The target is a bacterial transcriptional regulator of the ArsR family.

Target sequence: MSRPSATVAKRDPVPVFAALGDTNRLMLVLTLRDGQSRSISRLTSDFRMSRQAITKHLHVLEQAGIVRSRRVGRENHFSYVPEPIEDVRSYLDRVCEEWDDALSRLKSFVED

Starting minibinder sequence: GRALKRETRKFIRIVEGRLATLTRYPRRLLRGEATAKQVRVLGKIVLEHRADASRYEKFVAKIRAKLASQ

Predicted complex (target, then binder):
Amino acid sequence: MSRPSATVAKRDPVPVFAALGDTNRLMLVLTLRDGQSRSISRLTSDFRMSRQAITKHLHVLEQAGIVRSRRVGRENHFSYVPEPIEDVRSYLDRVCEEWDDALSRLKSFVED
Amino acid sequence: GRALKRETRKFIRIVEGRLATLTRYPRRLLRGEATAKQVRVLGKIVLEHRADASRYEKFVAKIRAKLASQ
Repeated sequence: MSRPSATVAKRDPVPVFAALGDTNRLMLVLTLRDGQSRSISRLTSDFRMSRQAITKHLHVLEQAGIVRSRRVGRENHFSYVPEPIEDVRSYLDRVCEEWDDALSRLKSFVED
Repeated sequence: GRALKRETRKFIRIVEGRLATLTRYPRRLLRGEATAKQVRVLGKIVLEHRADASRYEKFVAKIRAKLASQ
């Protein structure tokens, strides 16, 4: 009887969940998901946060691959990258499928 | 016998609860409806899943040993 695997998917979801487990970062991502890139200045004015705080949050998101930066004129602009969150869904679907099989085997033991 | 079945049922319930969350919360995340707390719970459950796999192997070994003794 084989055990469920936690490493089948191509992307480890833990860094993605860590990056999104903050209310401000989650709201930044939701704002950027409309497909428009935004400058740090625009995001600073929209979120009532210091420029330094916004920059730090965007850096965390960029390290997780959830946003991407491009220089436009004198400022960096940030846009959403959808693959990390989509890959996490695929990872979790596989985990659930493998556990369904494993649990059905244990259930037959306890059900007589 | 009875003790092993009770312990195995408890493990099944724990894992089933985690799987229900692993189904619901990612859907909410994709739809933009998840809270930061729900996302942190997902991260925690993924880490707990790795420990569950080790516990599963221990339960399978105990069951095999008991069946072999019959």

All structures and binding outcomes here are computed predictions, not experimental measurements.

The first trial, L30->R in the binder's first helix, is disfavored by the calculation. Leucine lies against target I85 and R89. Arginine keeps the backbone hydrogen bond to target R33, but leaves I85 and brings a positive charge beside R89, so repulsion is a likely cause. The starting design remains the current lead.

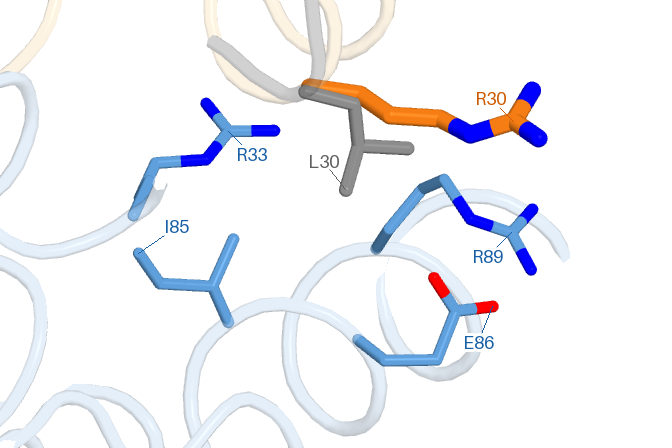
Binder L30->R beside target R33, I85 and R89, with the old side chain gray, the new one orange and target residues blue. Dashes in these pictures mark polar contacts in a single prediction; the text counts only contacts that most of the models share.

Trial 2 pairs R40->H with I63->L in the second helix, and predicted affinity is lower. Histidine still hydrogen-bonds to the backbone of target G21, and leucine still meets target F109. Elsewhere, some packing shifts and binder K5 loses its salt bridge to target D112. The local contacts offer no clear cause, and neither replacement can be blamed alone.

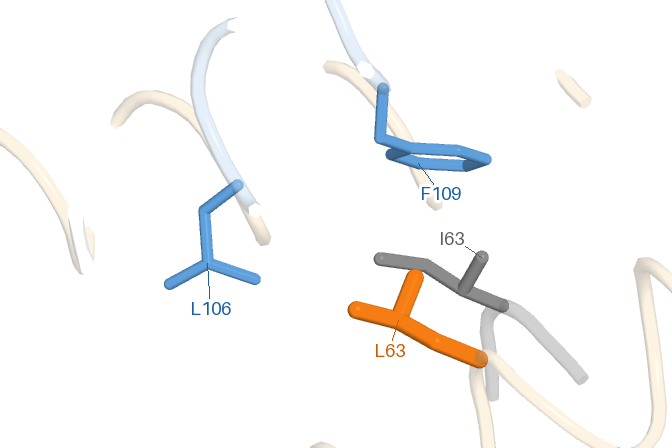
Binder I63->L with target L106 and F109.

With L29->H in trial 3, the modelled interaction gets much weaker. This first-helix leucine rests on target L20 and I85, and its backbone hydrogen-bonds to target R33. Histidine holds no lasting contact, and neighboring binder L30 also lets go of R33 and I85. The polar imidazole ring is probably a poor match for this hydrophobic patch.

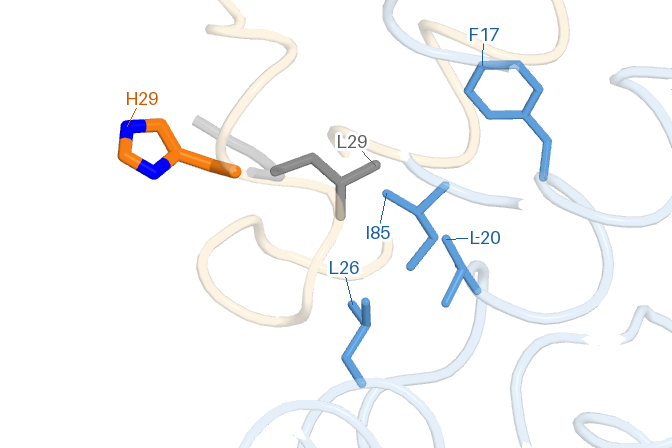
Binder L29->H among target F17, L20, L26 and I85.

Trial 4, L42->M in the second helix, leaves predicted affinity about the same. Both side chains lie against target F17, so flexible, nonpolar methionine appears to do the same job as leucine. A replacement that only ties with the current lead is not carried forward.

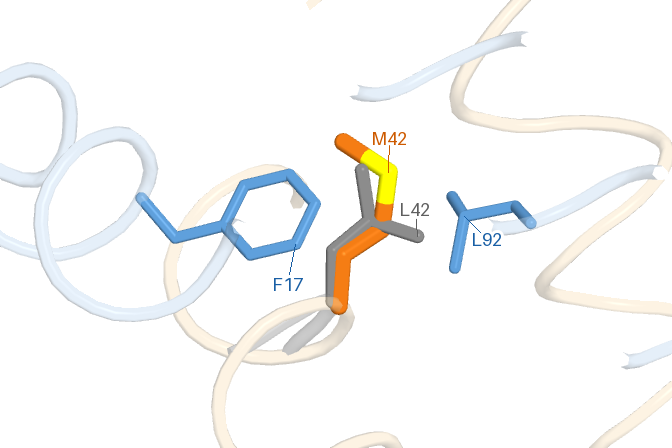
Binder L42->M with target F17 and L92.

In trial 5, A36->E in the second helix is expected to reduce affinity. Alanine sits against target G21, D22 and T23, where a loop meets a helix. Glutamate keeps these contacts and adds a hydrogen bond to that threonine, but the cost of placing a carboxylate near the target's acidic D22 may outweigh the bond.

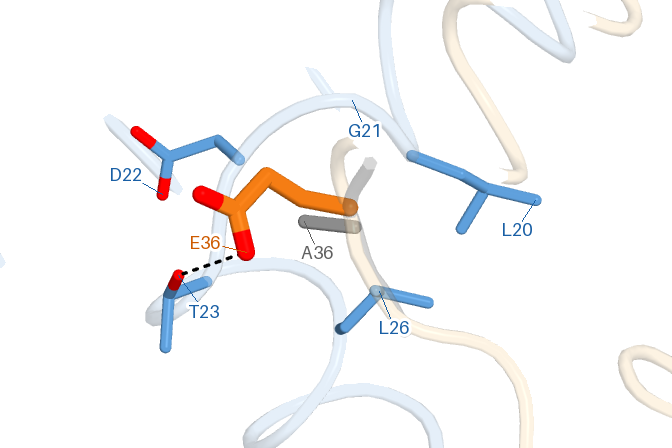
Binder A36->E beside target G21, D22 and T23.

Trial 6 makes T23->W in the binder's first helix, and the calculation shows no preference. Threonine only grazes target C96, and tryptophan does no more. The large ring apparently finds no additional surface to cover.

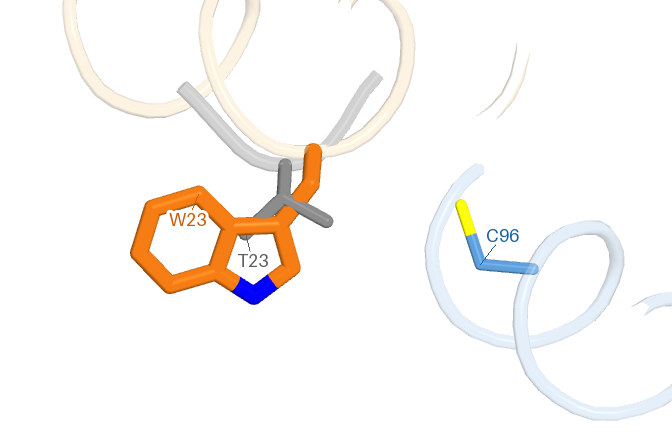
Binder T23->W near target C96.

L30->D, in trial 7, has little effect on predicted affinity. Aspartate keeps the backbone hydrogen bond to target R33 and exchanges leucine's packing against target I85 and R89 for a salt bridge with R89. The trade seems even, which supports charge repulsion as the problem with arginine here. The starting design is still the current lead.

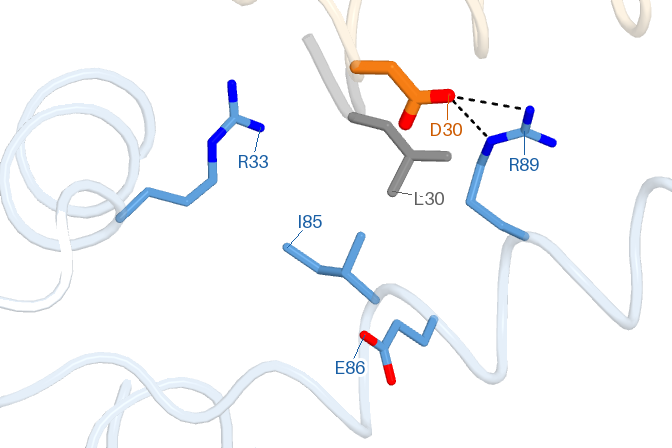
Binder L30->D with target R33, I85 and R89.

Trial 8 combines F59->L and K66->Y, and the modelled interaction gets stronger. Neither original residue, toward the end of the second helix, engages the target consistently. Now leucine reaches target L106 and tyrosine lies against target F109, which binder T8 also contacts. Fuller coverage of this hydrophobic face of the target's last helix plausibly explains the gain, though the credit belongs to the pair. Both replacements enter the current lead.

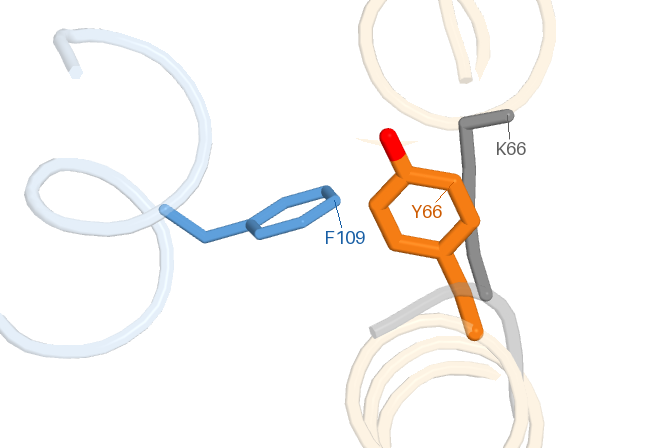
Binder K66->Y beside target F109.

In trial 9, P26->F in the first helix is favored by the calculation. Proline touches only target L92, whereas phenylalanine spans target F17, V88, R89 and L92. Binder L29 gains contact with F17 as well. The ring seems to fill a largely nonpolar space between target helices that proline is too small to occupy. F26 joins the current lead.

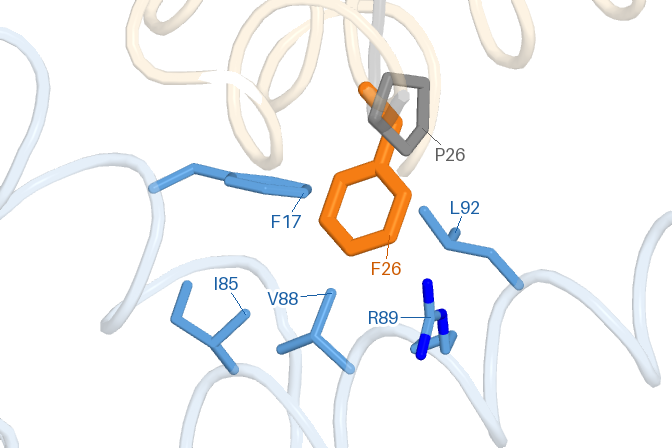
Binder P26->F among target F17, V88, R89 and L92.

Trial 10 introduces L47->F in the second helix, and predicted affinity holds steady. Either residue rests on target V14, so the larger ring finds no new partner. Binder R50 loses its salt bridge to target D12 without an evident net penalty. The current lead keeps leucine.

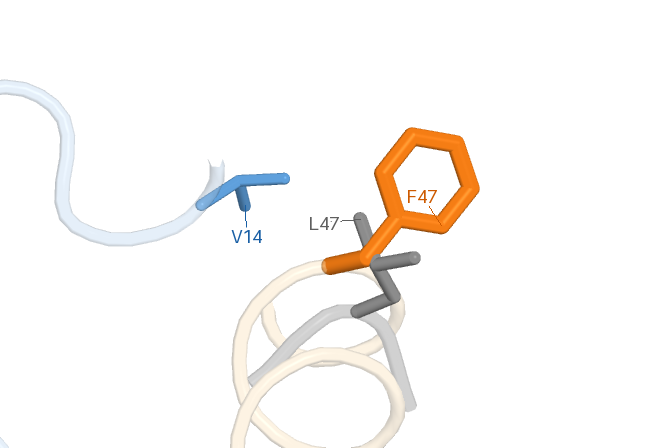
Binder L47->F beside target V14.

With H49->L in trial 11, the design is more likely to bind, by the model. Histidine, midway along the second helix, hydrogen-bonds to target W99, while leucine packs against that tryptophan. Binder F11, V15 and L19 also surround W99, so a nonpolar side chain may suit this setting better than a polar one that must shed water to make its bond. L49 is carried into the current lead.

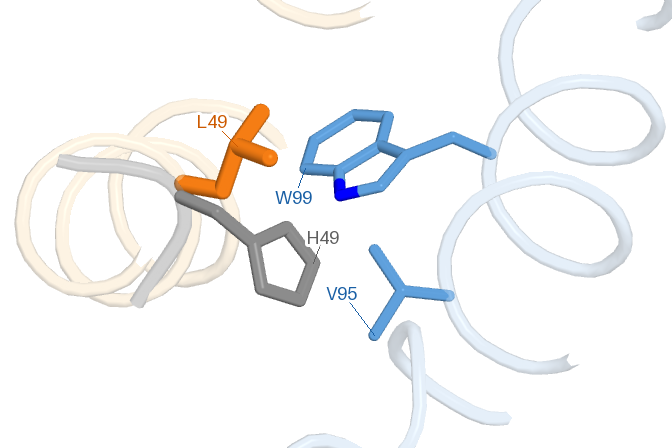
Binder H49->L with target V95 and W99.

Trial 12 joins L4->M and L22->V in the first helix, with no appreciable change in the modelled interaction. Methionine retains the contact with target F109, and valine the one with target L92. Together these conservative replacements seem to preserve the nonpolar packing, and neither is adopted.

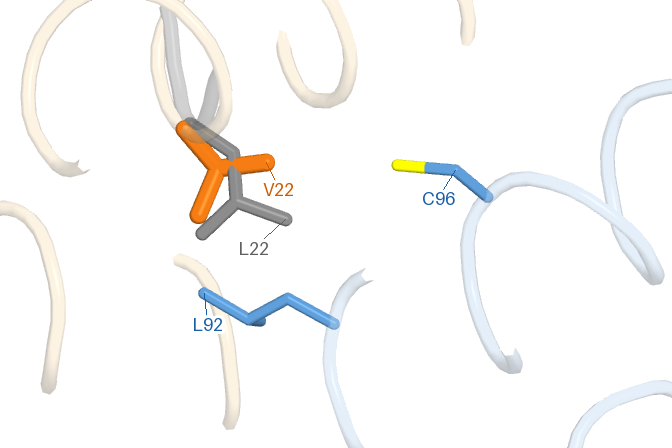
Binder L22->V near target L92 and C96.

For Y56->L in trial 13, predicted affinity is about level with the current lead. This second-helix tyrosine contacts target W99, A102 and L106 and hydrogen-bonds to target R105. Leucine gives up A102 and the bond, but keeps W99 and L106 and picks up target P4. Hydrophobic coverage may matter more here than the hydroxyl.

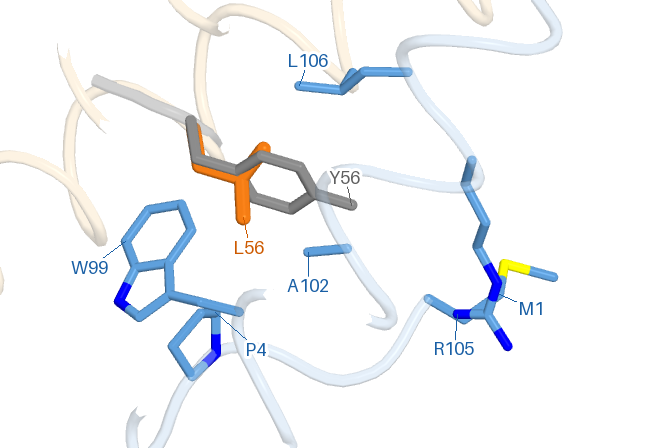
Binder Y56->L among target P4, W99, A102, R105 and L106.

Trial 14, L29->F, is neither favored nor disfavored by the calculation. In the current lead, leucine contacts target F17 and L20, and phenylalanine shifts to target L20 and I85. The patch accepts a ring, which suggests that histidine's difficulty lies in polarity more than bulk, although that trial uses an earlier lead.

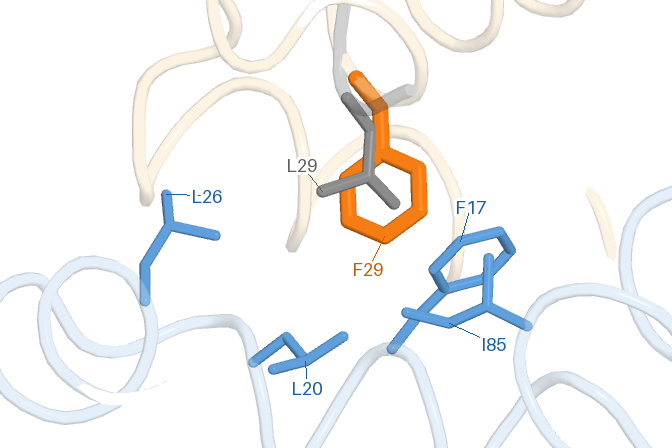
Binder L29->F with target F17, L20, L26 and I85.

Trial 15 puts L29->Y at the same site, and predicted affinity again scarcely moves. Tyrosine leaves target F17, lies against target L20, L26 and I85, and makes a backbone hydrogen bond to target R33. Its broad ring presumably supplies enough nonpolar surface despite the hydroxyl, but the wider reach brings no advantage, and L29 stays.

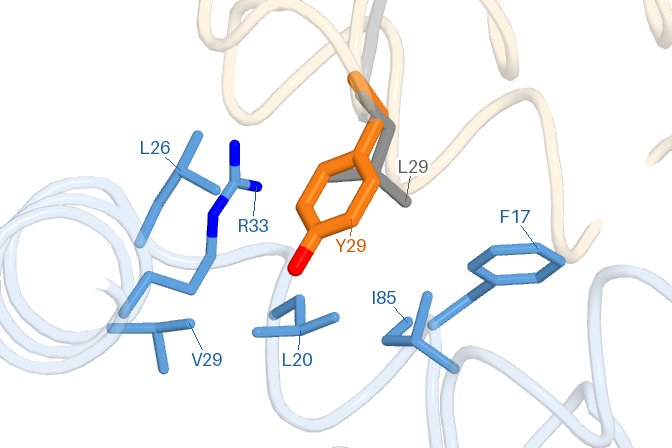
Binder L29->Y among target L20, L26, R33 and I85.

In trial 16, I63->S leaves the design about as likely to bind, by the model. Serine still touches target F109, although binder T8 loses F109 and binder L59 loses target L106. The contacts do not explain why this costs so little, though binder L4 and Y66 may cover F109 well enough.

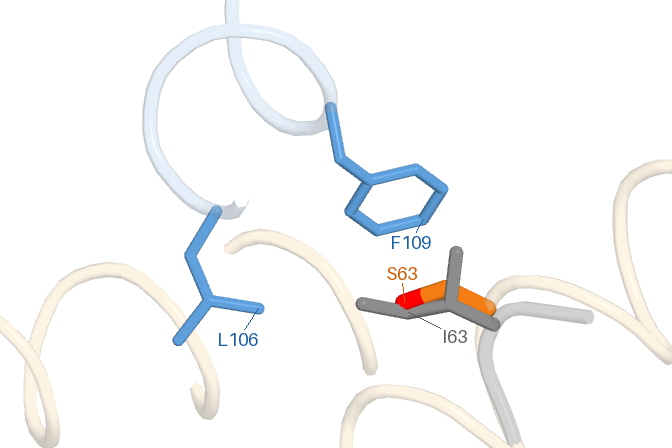
Binder I63->S with target L106 and F109.

R40->L, in trial 17, is expected to leave affinity much as it is. Leucine stays against target G21 but cannot make arginine's hydrogen bond to its backbone. That bond may contribute little overall, since water can satisfy an exposed backbone group too.

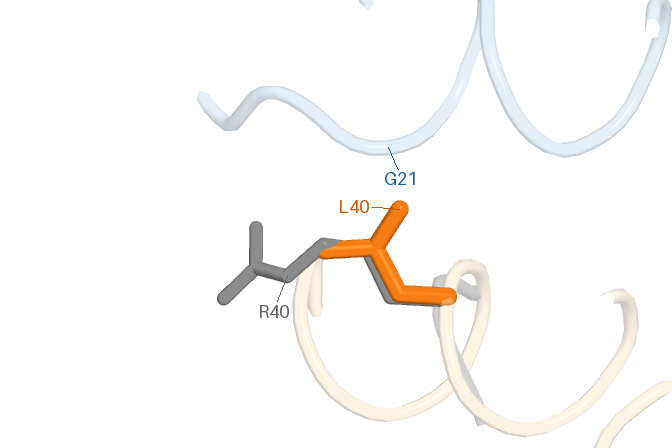
Binder R40->L beside target G21.

Trial 18 makes K5->R near the start of the first helix, and the modelled interaction is essentially unchanged. Both residues lie along target F109 and V110, while the hydrogen bond moves from the backbone of target D112 to that of F109. Either long, basic side chain appears to suit the target's C-terminal end.

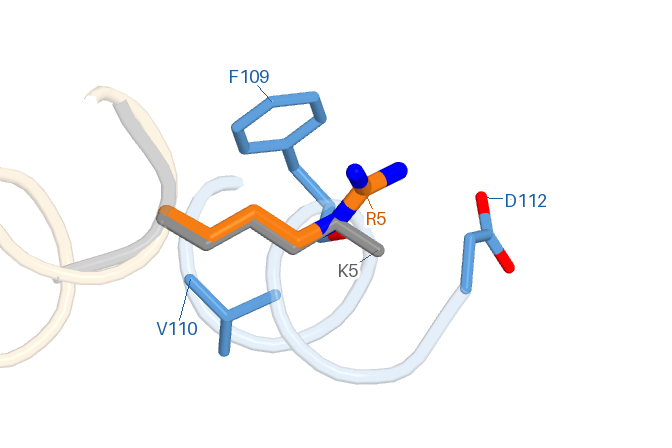
Binder K5->R with target F109, V110 and D112.

In trial 19, binder L22->D makes little difference to predicted affinity. Leucine's packing against target L92 dwindles to a glancing touch with aspartate, while binder V46 gains contact with target F17. Tolerance of a charge suggests that this position lies at the rim of the interface. The current lead stands.

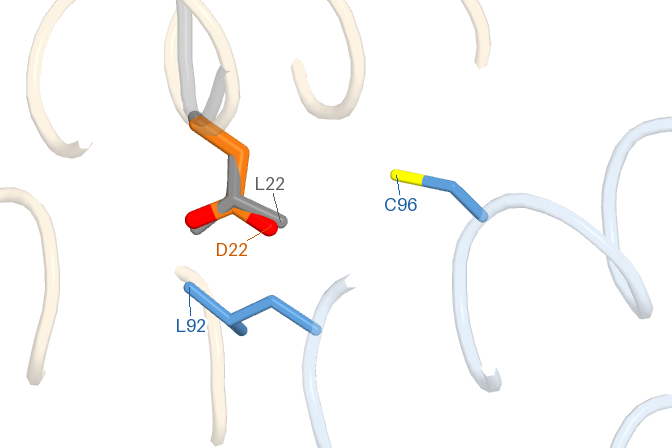
Binder L22->D near target L92 and C96.

The best design overall carries P26->F, H49->L, F59->L and K66->Y, and its predicted affinity is far higher than that of the starting design. Its interface is modelled with confidence.

Final sequence: GRALKRETRKFIRIVEGRLATLTRYFRRLLRGEATAKQVRVLGKIVLELRADASRYEKLVAKIRAYLASQ

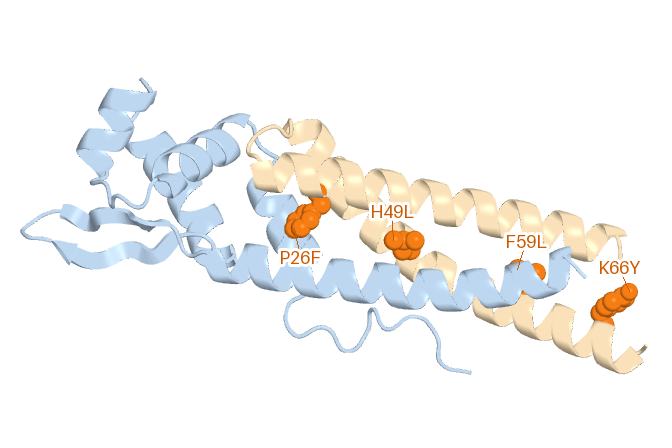
The whole final complex, with the target pale blue, the binder pale orange and side chains that differ from the start as orange spheres.

For this target, the predictions favor a binder that covers two hydrophobic regions. Along the target's last helix, binder F11, V15, L19, L49 and Y56 gather around target W99, with leucine preferred to histidine at position 49. Binder L59 and Y66, favored as a pair, extend the coverage over target L106 and F109. In the region formed by target F17, L20, I85, V88 and L92, the calculation prefers phenylalanine to proline at binder position 26 and accepts leucine, phenylalanine or tyrosine at 29, while binder V39 and L42 also cover F17. Salt bridges from binder E16 to target K107 and from binder R50 to target D12 accompany this packing, though no trial replaces either residue.

Binder positions 22, 23, 40, 56 and 63 each tolerate a marked change in side chain, and 4, 5, 42 and 47 accept similar residues, all without predicted gain. The choices to avoid, by the model, are histidine at binder position 29 above all, a positive charge at 30 beside target R89, glutamate in place of the small alanine at 36 beside target D22, and the combination of R40->H with I63->L.